# Mutants of a nanobody designed against a bacterial four-helix bundle protein

Target, a bacterial four-helix bundle protein: MAKIERFEDLEVWQTSMKLCADIYKITNSELFSKDFGLKDQIRRSAVSVPSNISEGYERDSKRQFMYFLVIAKGSCGELRTQLKIARELNYIEEFVFSEINNQCVSTSKQLKGFINYLSTYKDKK

Starting nanobody (the binder, numbered sequentially): QLQLVESGGGLVQAGGSMRLSCAASRNSKVEFMGWHRQAPGKQRELVAKWGVQWIDYADSVKGRFTISRDNTKNTVYLQMNSLKVEDTAVYYCAALGGSDGEEYWGQGTQVTVSS

This is the structural model for those sequences.
């Protein structure tokens, strides 16, 4: 069982960092790199995922952590939409899109599970 | 697929102690584990869970129950002291799969506290 002493120890943070690196890699491709608007937007969404995880962790509050995890999950949705746009424009191959889209879905599932796990009973009256 | 195996349940007299164990079947990163219980005719309730920066205990067990872990055995423990008849329940281990975000449950172990 892993000990969590810092946000870098969180598997979801590690997964989101890899996702971010993969987004930077594919946005440097010949076609994608020429669309400055989509490139900038998708990179911001990708960076936002691990950034919100770490910010929530550093707030030292369960409620604040959950709040920022929800924001990170929203950024995953933005990222996945922007990735689908890139696929529709043929900026990336179908096989590449599928792999990174699966990473987005996996990260979103990890965030949902983590948010649910941090939830207590619905005991607040 | 992550599997959880509970052990340590049984019969104990009120005022006694018991330790439950839950072993994860993989040497994977199981970040979050906890214990729930379900008494006859009642809803399943949280007993103790290991979180990122916090350990949550049900109010009814605070000061009597302690959750701990052994990193070398991929195992979490629930030490139950000063047991009461009201602690009688099926105790379930639950874990969050770090890589898939799915919740996993053991089959449960019966704890019976007699007066």
């Amino acid at each position: 069982m892993a000990k969590i002493e810092r946000f870098e120890d969180l598997e979801v943070w590690q997964t989101s960092m890899k996702l971010c690196a993969d987004i930077y890699k594919i946005t440097n491709s010949e076609l994608f790199s020429k669309d400055f608007g989509l490139k900038d937007q998708i990179r911001r969404s990708a960076v936002s995922v691990p950034s919100n995880i770490s910010e929530g962790y550093e707030r030292d509050s369960k409620r604040q952590f959950m709040y920022f995890l929800v924001i990170a999950k929203g950024s995953c949705g933005e990222l996945r939409t922007q990735l689908k746009i890139a696929r529709e424009l043929n900026y990336i191959e179908e096989f590449v899109f599928s792999e990174i889209n699966n990473q987005c879905v996996s990260t979103s599932k990890q965030l949902k599970g983590f948010i649910n796990y941090l939830s207590t009973y619905k005991d607040k009256k | 697929q992550l599997q959880l195996v509970e052990s340590g349940g049984g019969l104990v007299q009120a005022g006694g102690s018991m330790r439950l164990s839950c072993a994860a079947s993989r040497n994977s990163k199981v970040e979050f584990m906890g214990w729930h219980r379900q008494a006859p005719g009642k809803q399943r309730e949280l007993v103790a869970k290991w979180g990122v920066q916090w350990i949550d205990y049900a109010d009814s067990v605070k000061g009597r129950f302690t959750i701990s872990r052994d990193n070398t055995k991929n195992t979490v423990y629930l030490q139950m002291n000063s047991l009461k008849v009201e602690d009688t329940a099926v105790y379930y281990c639950a874990a969050l799969g770090g890589s898939d975000g799915e919740e996993y449950w053991g089959q449960g172990t019966q704890v019976t506290v007699s007066s």

All structures and effects on binding were computed rather than measured.

1. Upon Lys29Arg and Gly101Trp, the complex was predicted to form far less readily than with the starting nanobody, the first baseline. Binder Lys29 (CDR1) had rested against target Glu11, while Gly101 (CDR3) had grazed target Lys109, Gln110 and Gly113. The mutant could not be placed reliably on the target. An indole may not fit so near that helix, but neither mutation was tested alone.

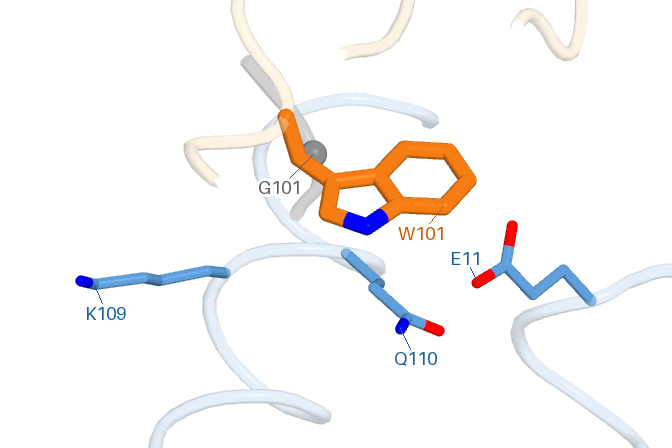
Gly101Trp near target Glu11, Lys109 and Gln110, with the old residue gray, the new side chain orange and target residues blue. These views use one predicted model apiece and draw its polar contacts as dashes; the text follows the consensus of the predictions, so the two can differ.

2. With Glu31Gln and Trp50Ile, recognition of the target was expected to deteriorate. In CDR1, Gln31 removed a negative charge beside target Glu11 and added contacts with target Leu10 and the Asp9 backbone. In CDR2, Ile50 kept the backbone hydrogen bond to target Tyr117. However, binder Val30, Val52 and Leu96 lost contact with target Ala2, Phe65 and Phe114, respectively, which may have outweighed the local gains.

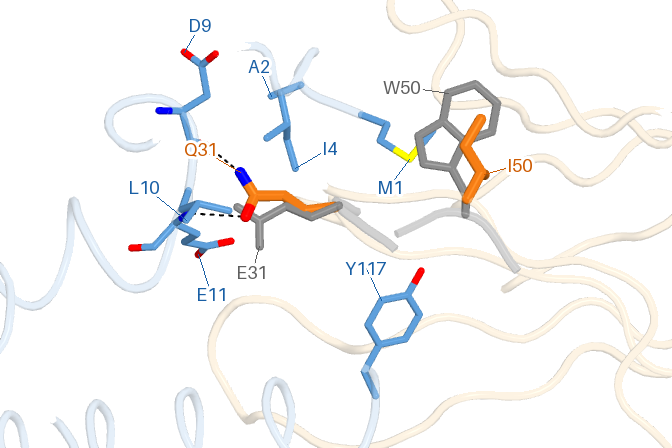
Glu31Gln and Trp50Ile with target Ile4, Asp9, Leu10, Glu11 and Tyr117.

3. The Val30Ile/Gln53Lys mutant was set against the baseline, and its predicted binding was superior. Binder Gln53 (CDR2) had simply leaned on target Tyr57. Lys53 retained that contact, hydrogen-bonded to the same residue's backbone and formed a salt bridge with target Asp60. Binder Ile30 preserved the backbone pairing with target Ala2, so the new charge pair was the likelier cause, although it was not isolated. Both mutations were carried forward.

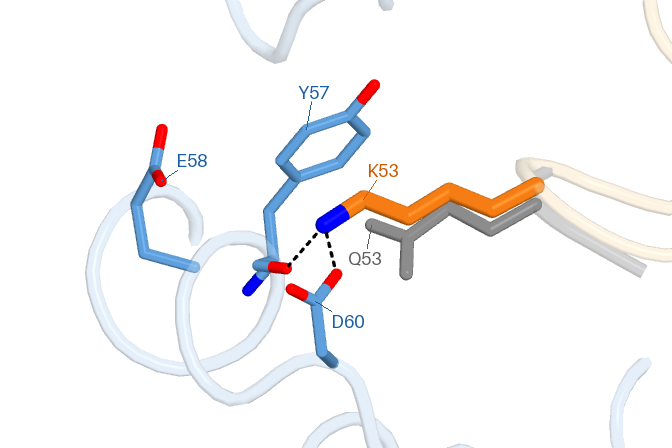
Gln53Lys beside target Tyr57, Glu58 and Asp60.

4. Upon Ile30Thr and Ser99Leu, the modelled complex formed less readily. Binder Thr30 lost the backbone pairing with target Ala2. In CDR3, Leu99 exchanged serine's hydrogen bond to target Glu11 for packing and made a backbone hydrogen bond to target Ser106. Binder Leu96 also parted from target Phe114 and Tyr117, suggesting that both loops sat less well.

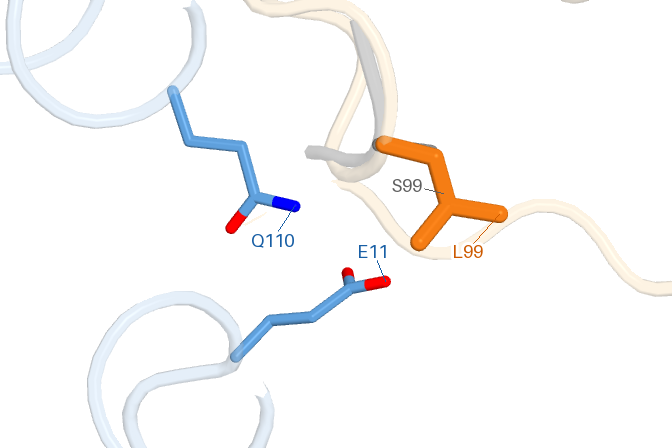
Ser99Leu near target Glu11 and Gln110.

5. With Glu31Asp and Trp54Arg, predicted recognition deteriorated. The shorter Asp31 only brushed target Ile4 and Glu11, against which glutamate had packed. In CDR2, Trp54 had lain against target Lys62, whereas Arg54 found no stable partner, and the salt bridge from binder Asp56 to that lysine disappeared. Lost reach and repulsion between positive charges were both plausible causes.

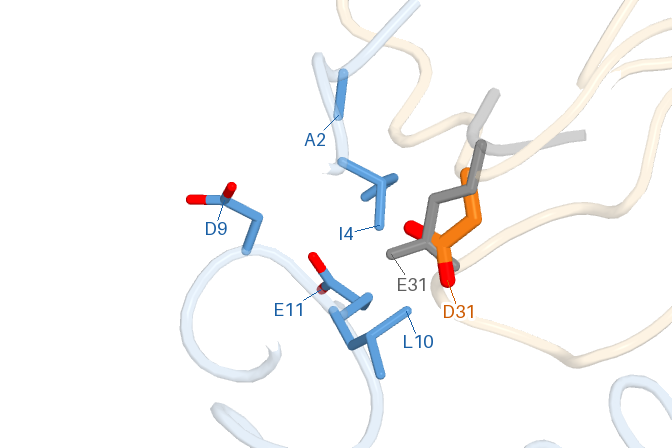
Glu31Asp among target Ala2, Ile4, Asp9, Leu10 and Glu11.

6. The Leu96Ile/Gly98Gln mutant was far inferior to the baseline in computed binding. Binder Leu96 (CDR3) had covered Gly113, Phe114 and Tyr117 on a target helix, but the β-branched isoleucine missed Phe114. Gln98 kept the backbone hydrogen bond to target Gln110 and reached target Glu11, while binder Ile30 and Lys53 lost their hydrogen bonds to the target backbone. Reshaping CDR3 may have shifted the other loops.

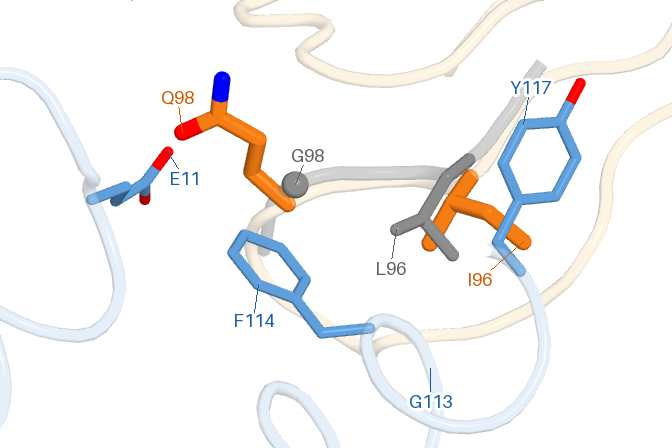
Leu96Ile and Gly98Gln with target Glu11, Gly113, Phe114 and Tyr117.

7. Upon Leu96Thr and Ser99Asn, the complex was predicted to form less readily. The smaller, polar Thr96 gave up leucine's aromatic contacts and scarcely reached target Gly113. Asn99 did not reproduce serine's hydrogen bond to target Glu11. New contacts from CDR2 apparently failed to compensate.

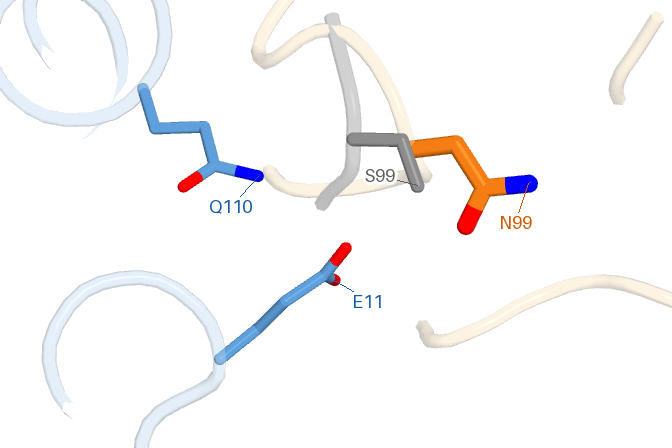
Ser99Asn near target Glu11 and Gln110.

8. With Ile30Leu and Trp50Ala, recognition was expected to deteriorate sharply. These binder positions lost their backbone hydrogen bonds to target Ala2 and Tyr117, respectively, and binder Gly98 lost its bond to target Gln110. Although the bonds were made by the main chain, the original side chains may have helped to position it.

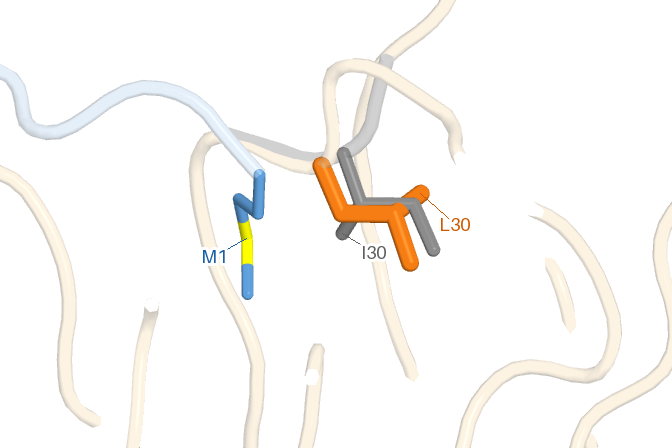
Ile30Leu beside target Met1.

9. Set against the baseline, the Trp50Ile/Val52Leu mutant showed inferior predicted binding. Ile50 maintained the backbone bond to target Tyr117. Binder Val52 (CDR2) had nestled among target Tyr57, Phe65 and Phe114, whereas the longer leucine kept only Phe65 and met target Ile4. Binder Ile30 and Met33 also lost contacts with the target's N-terminus, consistent with a poorer overall fit.

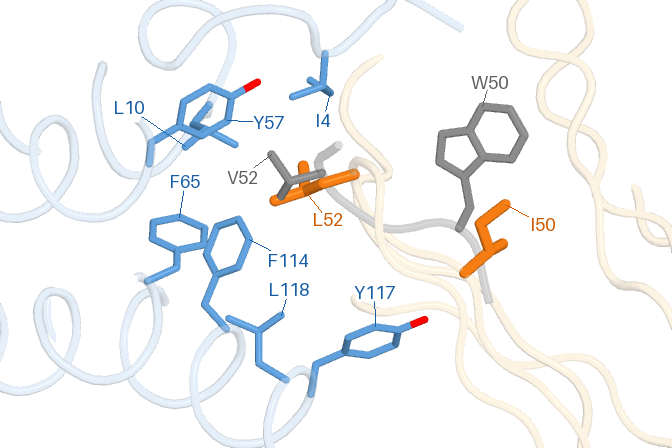
Trp50Ile and Val52Leu with target Ile4, Tyr57, Phe65, Phe114 and Tyr117.

10. Upon Gly98His, the modelled complex formed far less readily. Histidine packed against and hydrogen-bonded to target Glu11, but glycine's backbone bond to target Gln110 was lost, as was the contact of binder Leu96 with target Tyr117. Together with mutant 6, this single mutation suggested that a sizeable side chain at position 98 disturbed the seating of CDR3, even when it found a partner.

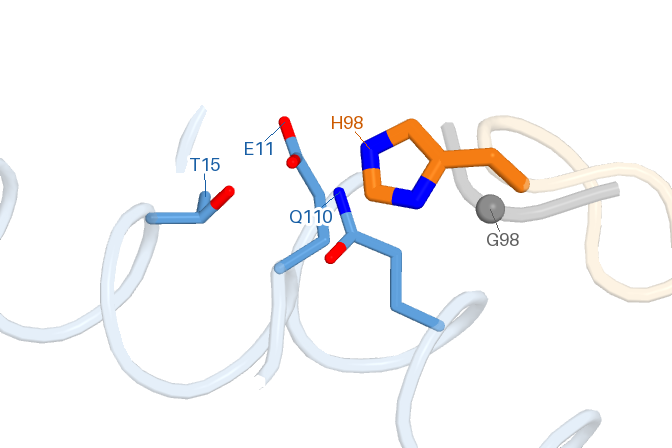
Gly98His near target Glu11, Thr15 and Gln110.

11. With Asp56Leu and Gly101Lys, predicted recognition deteriorated greatly. Leucine removed the CDR2 carboxylate that had paired with target Lys62, and lysine added bulk and positive charge where glycine had skimmed target Lys109. Either could have been responsible, and no dependable model of the complex emerged to distinguish them.

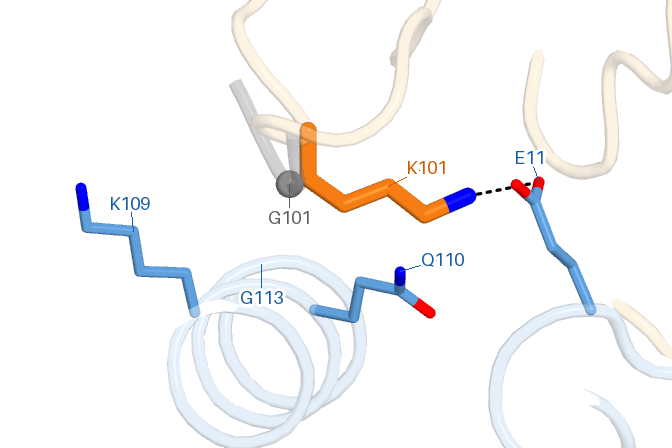
Gly101Lys near target Glu11, Lys109, Gln110 and Gly113.

12. The Glu31Phe/Trp50Ile mutant was compared with the baseline, and its computed binding was far inferior. Binder Glu31 had engaged target Ile4 and Glu11, and the binder's Trp50 backbone had bonded to target Tyr117, but the mutant's placement was too uncertain to assign contacts. Mutant 2 had also carried Trp50Ile at a smaller cost, hinting that phenylalanine suited position 31 less than glutamine, although the baselines differed.

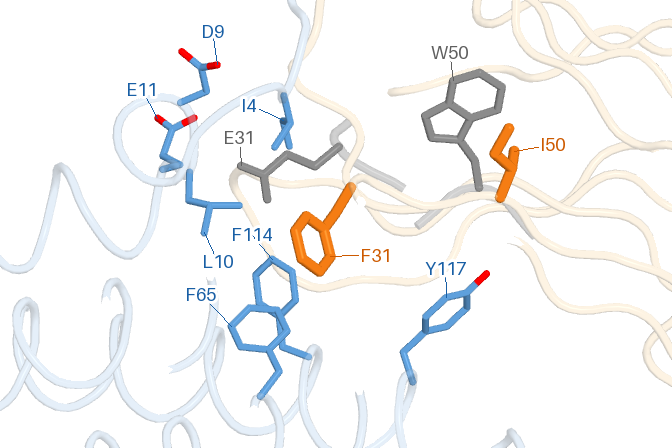
Glu31Phe and Trp50Ile with target Ile4, Leu10, Glu11, Phe114 and Tyr117.

13. Upon Lys49Val, the complex was predicted to form less readily. Binder Lys49 (CDR2) had lain along target Tyr117 and hydrogen-bonded to the target backbone at Tyr117 and Ser119. Valine touched target Tyr117 and Tyr121 but offered no side-chain donor, and binder Trp50 also lost its backbone bond. Hydrophobic contact thus seemed a poor substitute for lysine's reach and amino group.

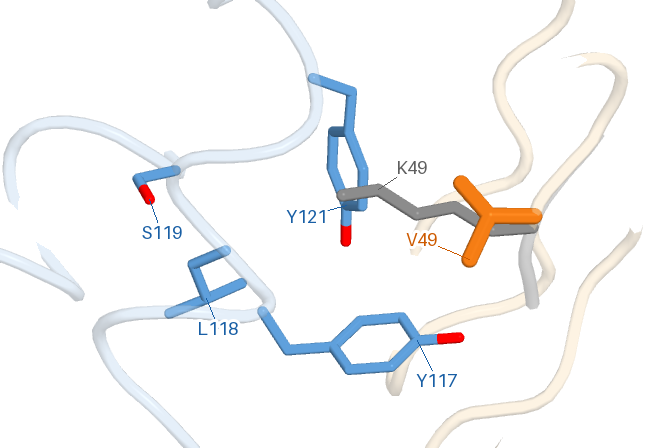
Lys49Val beside target Tyr117, Leu118, Ser119 and Tyr121.

14. With Phe32Trp and Val52Leu, recognition was expected to deteriorate severely. Trp32 (CDR1) contacted target Phe114 and Tyr117, as phenylalanine had. Leu52 again traded target Tyr57 and Phe114 for Ile4, while binder Lys53 left target Tyr57 and binder Ile30 lost its backbone pairing. Enlarging two residues that both bordered target Phe114 may have crowded the interface.

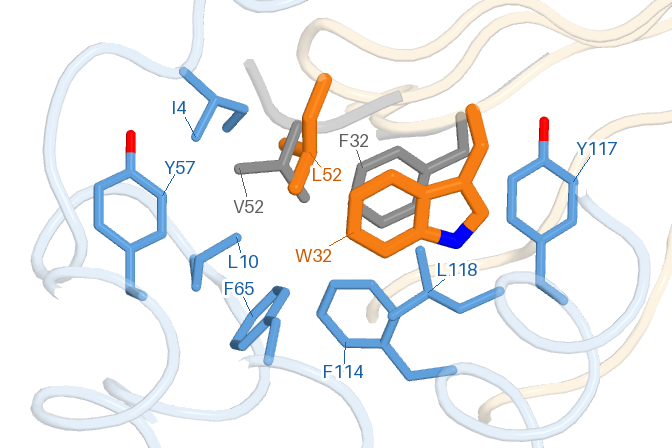
Phe32Trp and Val52Leu with target Ile4, Tyr57, Phe65, Phe114 and Tyr117.

15. The Glu31Arg mutant was inferior to the baseline in predicted binding. Although it reversed the negative charge beside target Glu11, arginine formed no salt bridge there. It kept target Ile4 and reached target Ala2 and the Asp9 backbone, abandoning glutamate's packing and hydrogen bond with Glu11. Fit appeared to matter more than charge at this position.

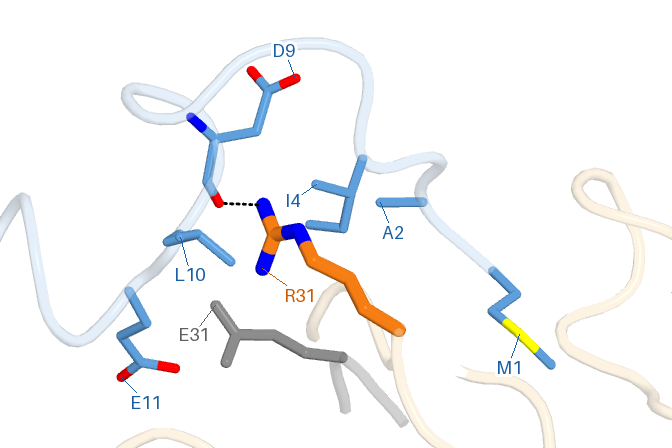
Glu31Arg among target Ala2, Ile4, Asp9 and Glu11.

16. Upon Phe32Gly, the complex was predicted to form more readily. Glycine surrendered the ring's packing against target Phe114 and Tyr117, but binder Glu31 now reached target Phe114, and binder Lys29 formed a salt bridge with target Glu11. Less bulk or greater flexibility may have let CDR1 settle more favorably, offsetting contacts lost by binder Val52 and Lys53. This mutant became the baseline.

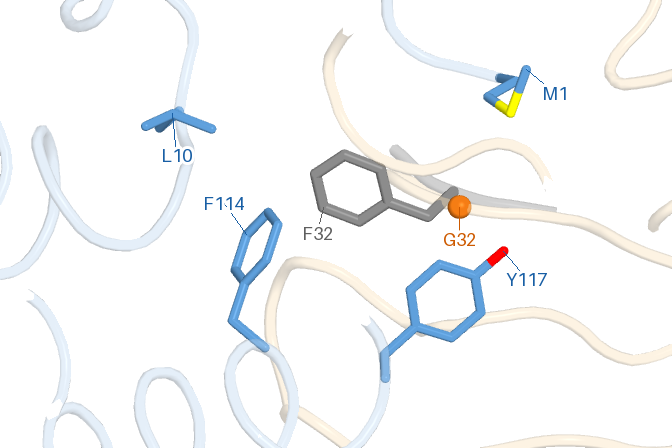
Phe32Gly with target Met1, Leu10, Phe114 and Tyr117.

17. With Ile30Val and Gly97Asp, predicted recognition improved. Val30, the starting residue, kept isoleucine's contacts with target Met1 and Ala2, and binder position 97 (CDR3) made no persistent contact before or after. Binder Glu31 gained packing with target Leu10, while binder Ser99 lost its hydrogen bond to target Glu11. These small shifts did not clearly explain the gain. Both mutations were retained.

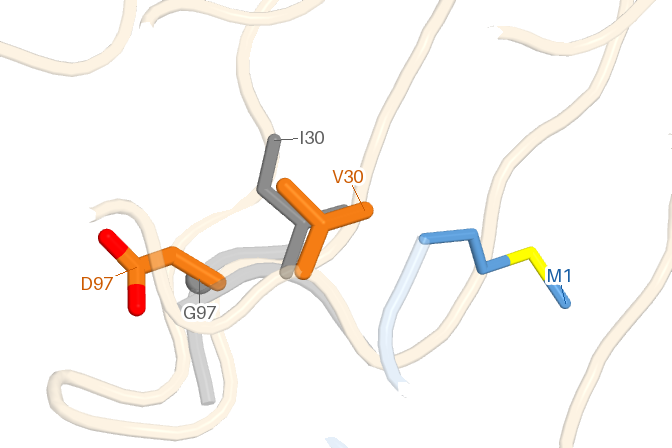
Ile30Val and Gly97Asp, with target Met1.

18. The Leu96Asp mutant was set against the baseline, and its computed binding was far inferior. Of leucine's target partners Gly113, Phe114 and Tyr117, aspartate kept only Tyr117, and binder Glu31 withdrew from target Leu10 and Phe114. As in mutants 6 and 7, the replacement covered less of this nonpolar surface, and placing a charge there probably added to the cost.

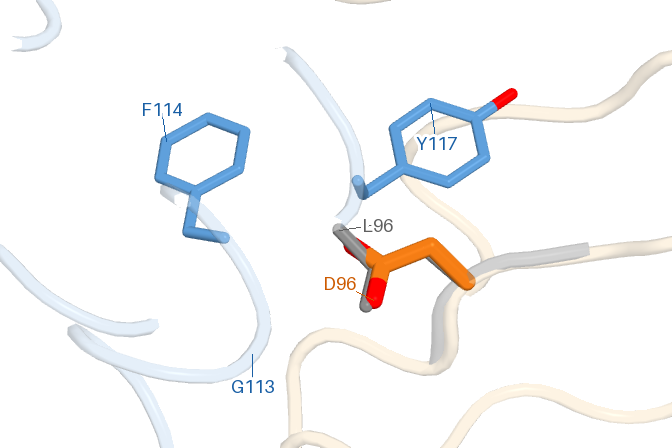
Leu96Asp facing target Gly113, Phe114 and Tyr117.

Mutant 17 was the best design overall. It differed from the start by Phe32Gly, Gln53Lys and Gly97Asp, and its predicted binding was far better.

Final nanobody: QLQLVESGGGLVQAGGSMRLSCAASRNSKVEGMGWHRQAPGKQRELVAKWGVKWIDYADSVKGRFTISRDNTKNTVYLQMNSLKVEDTAVYYCAALDGSDGEEYWGQGTQVTVSS

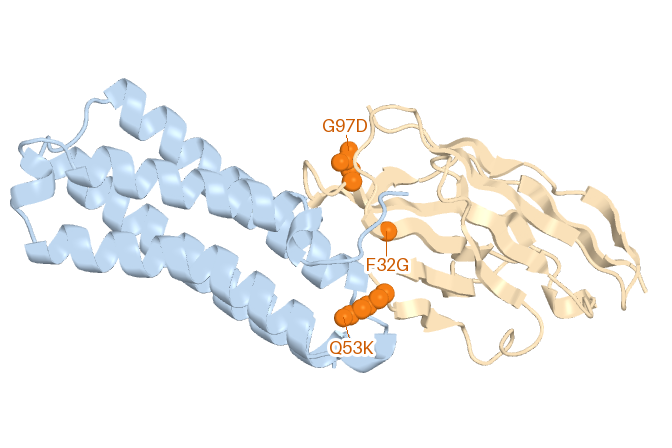
The whole final complex, with the target pale blue, the binder pale orange and side chains that differ from the start as orange spheres.

The predictions favored a binder that covered the target's aromatic surface with moderately sized aliphatic side chains: Leu96 against target Gly113, Phe114 and Tyr117, and Val52 against target Tyr57 and Phe114. Around these, they favored complementary charges, pairing binder Lys29, Lys53 and Asp56 with target Glu11, Asp60 and Lys62, respectively. Long polar side chains, Glu31 and Lys49, served the binder by both packing and bonding to the target backbone. Binder Val30 and Trp50 supplied backbone bonds to target Ala2 and Tyr117, and binder Trp54 lay against target Lys62 and Phe65. Glycine was preferred at binder positions 32 and 98.

Single mutations argued against a negative charge at binder position 96, bulk at 32 or 98, a short hydrophobic residue at 49 and charge reversal at 31. With less certainty, because the mutations came in pairs, the predictions also disfavored a longer side chain at 52, a large one at 101, and the loss of Trp50, Trp54 or Asp56.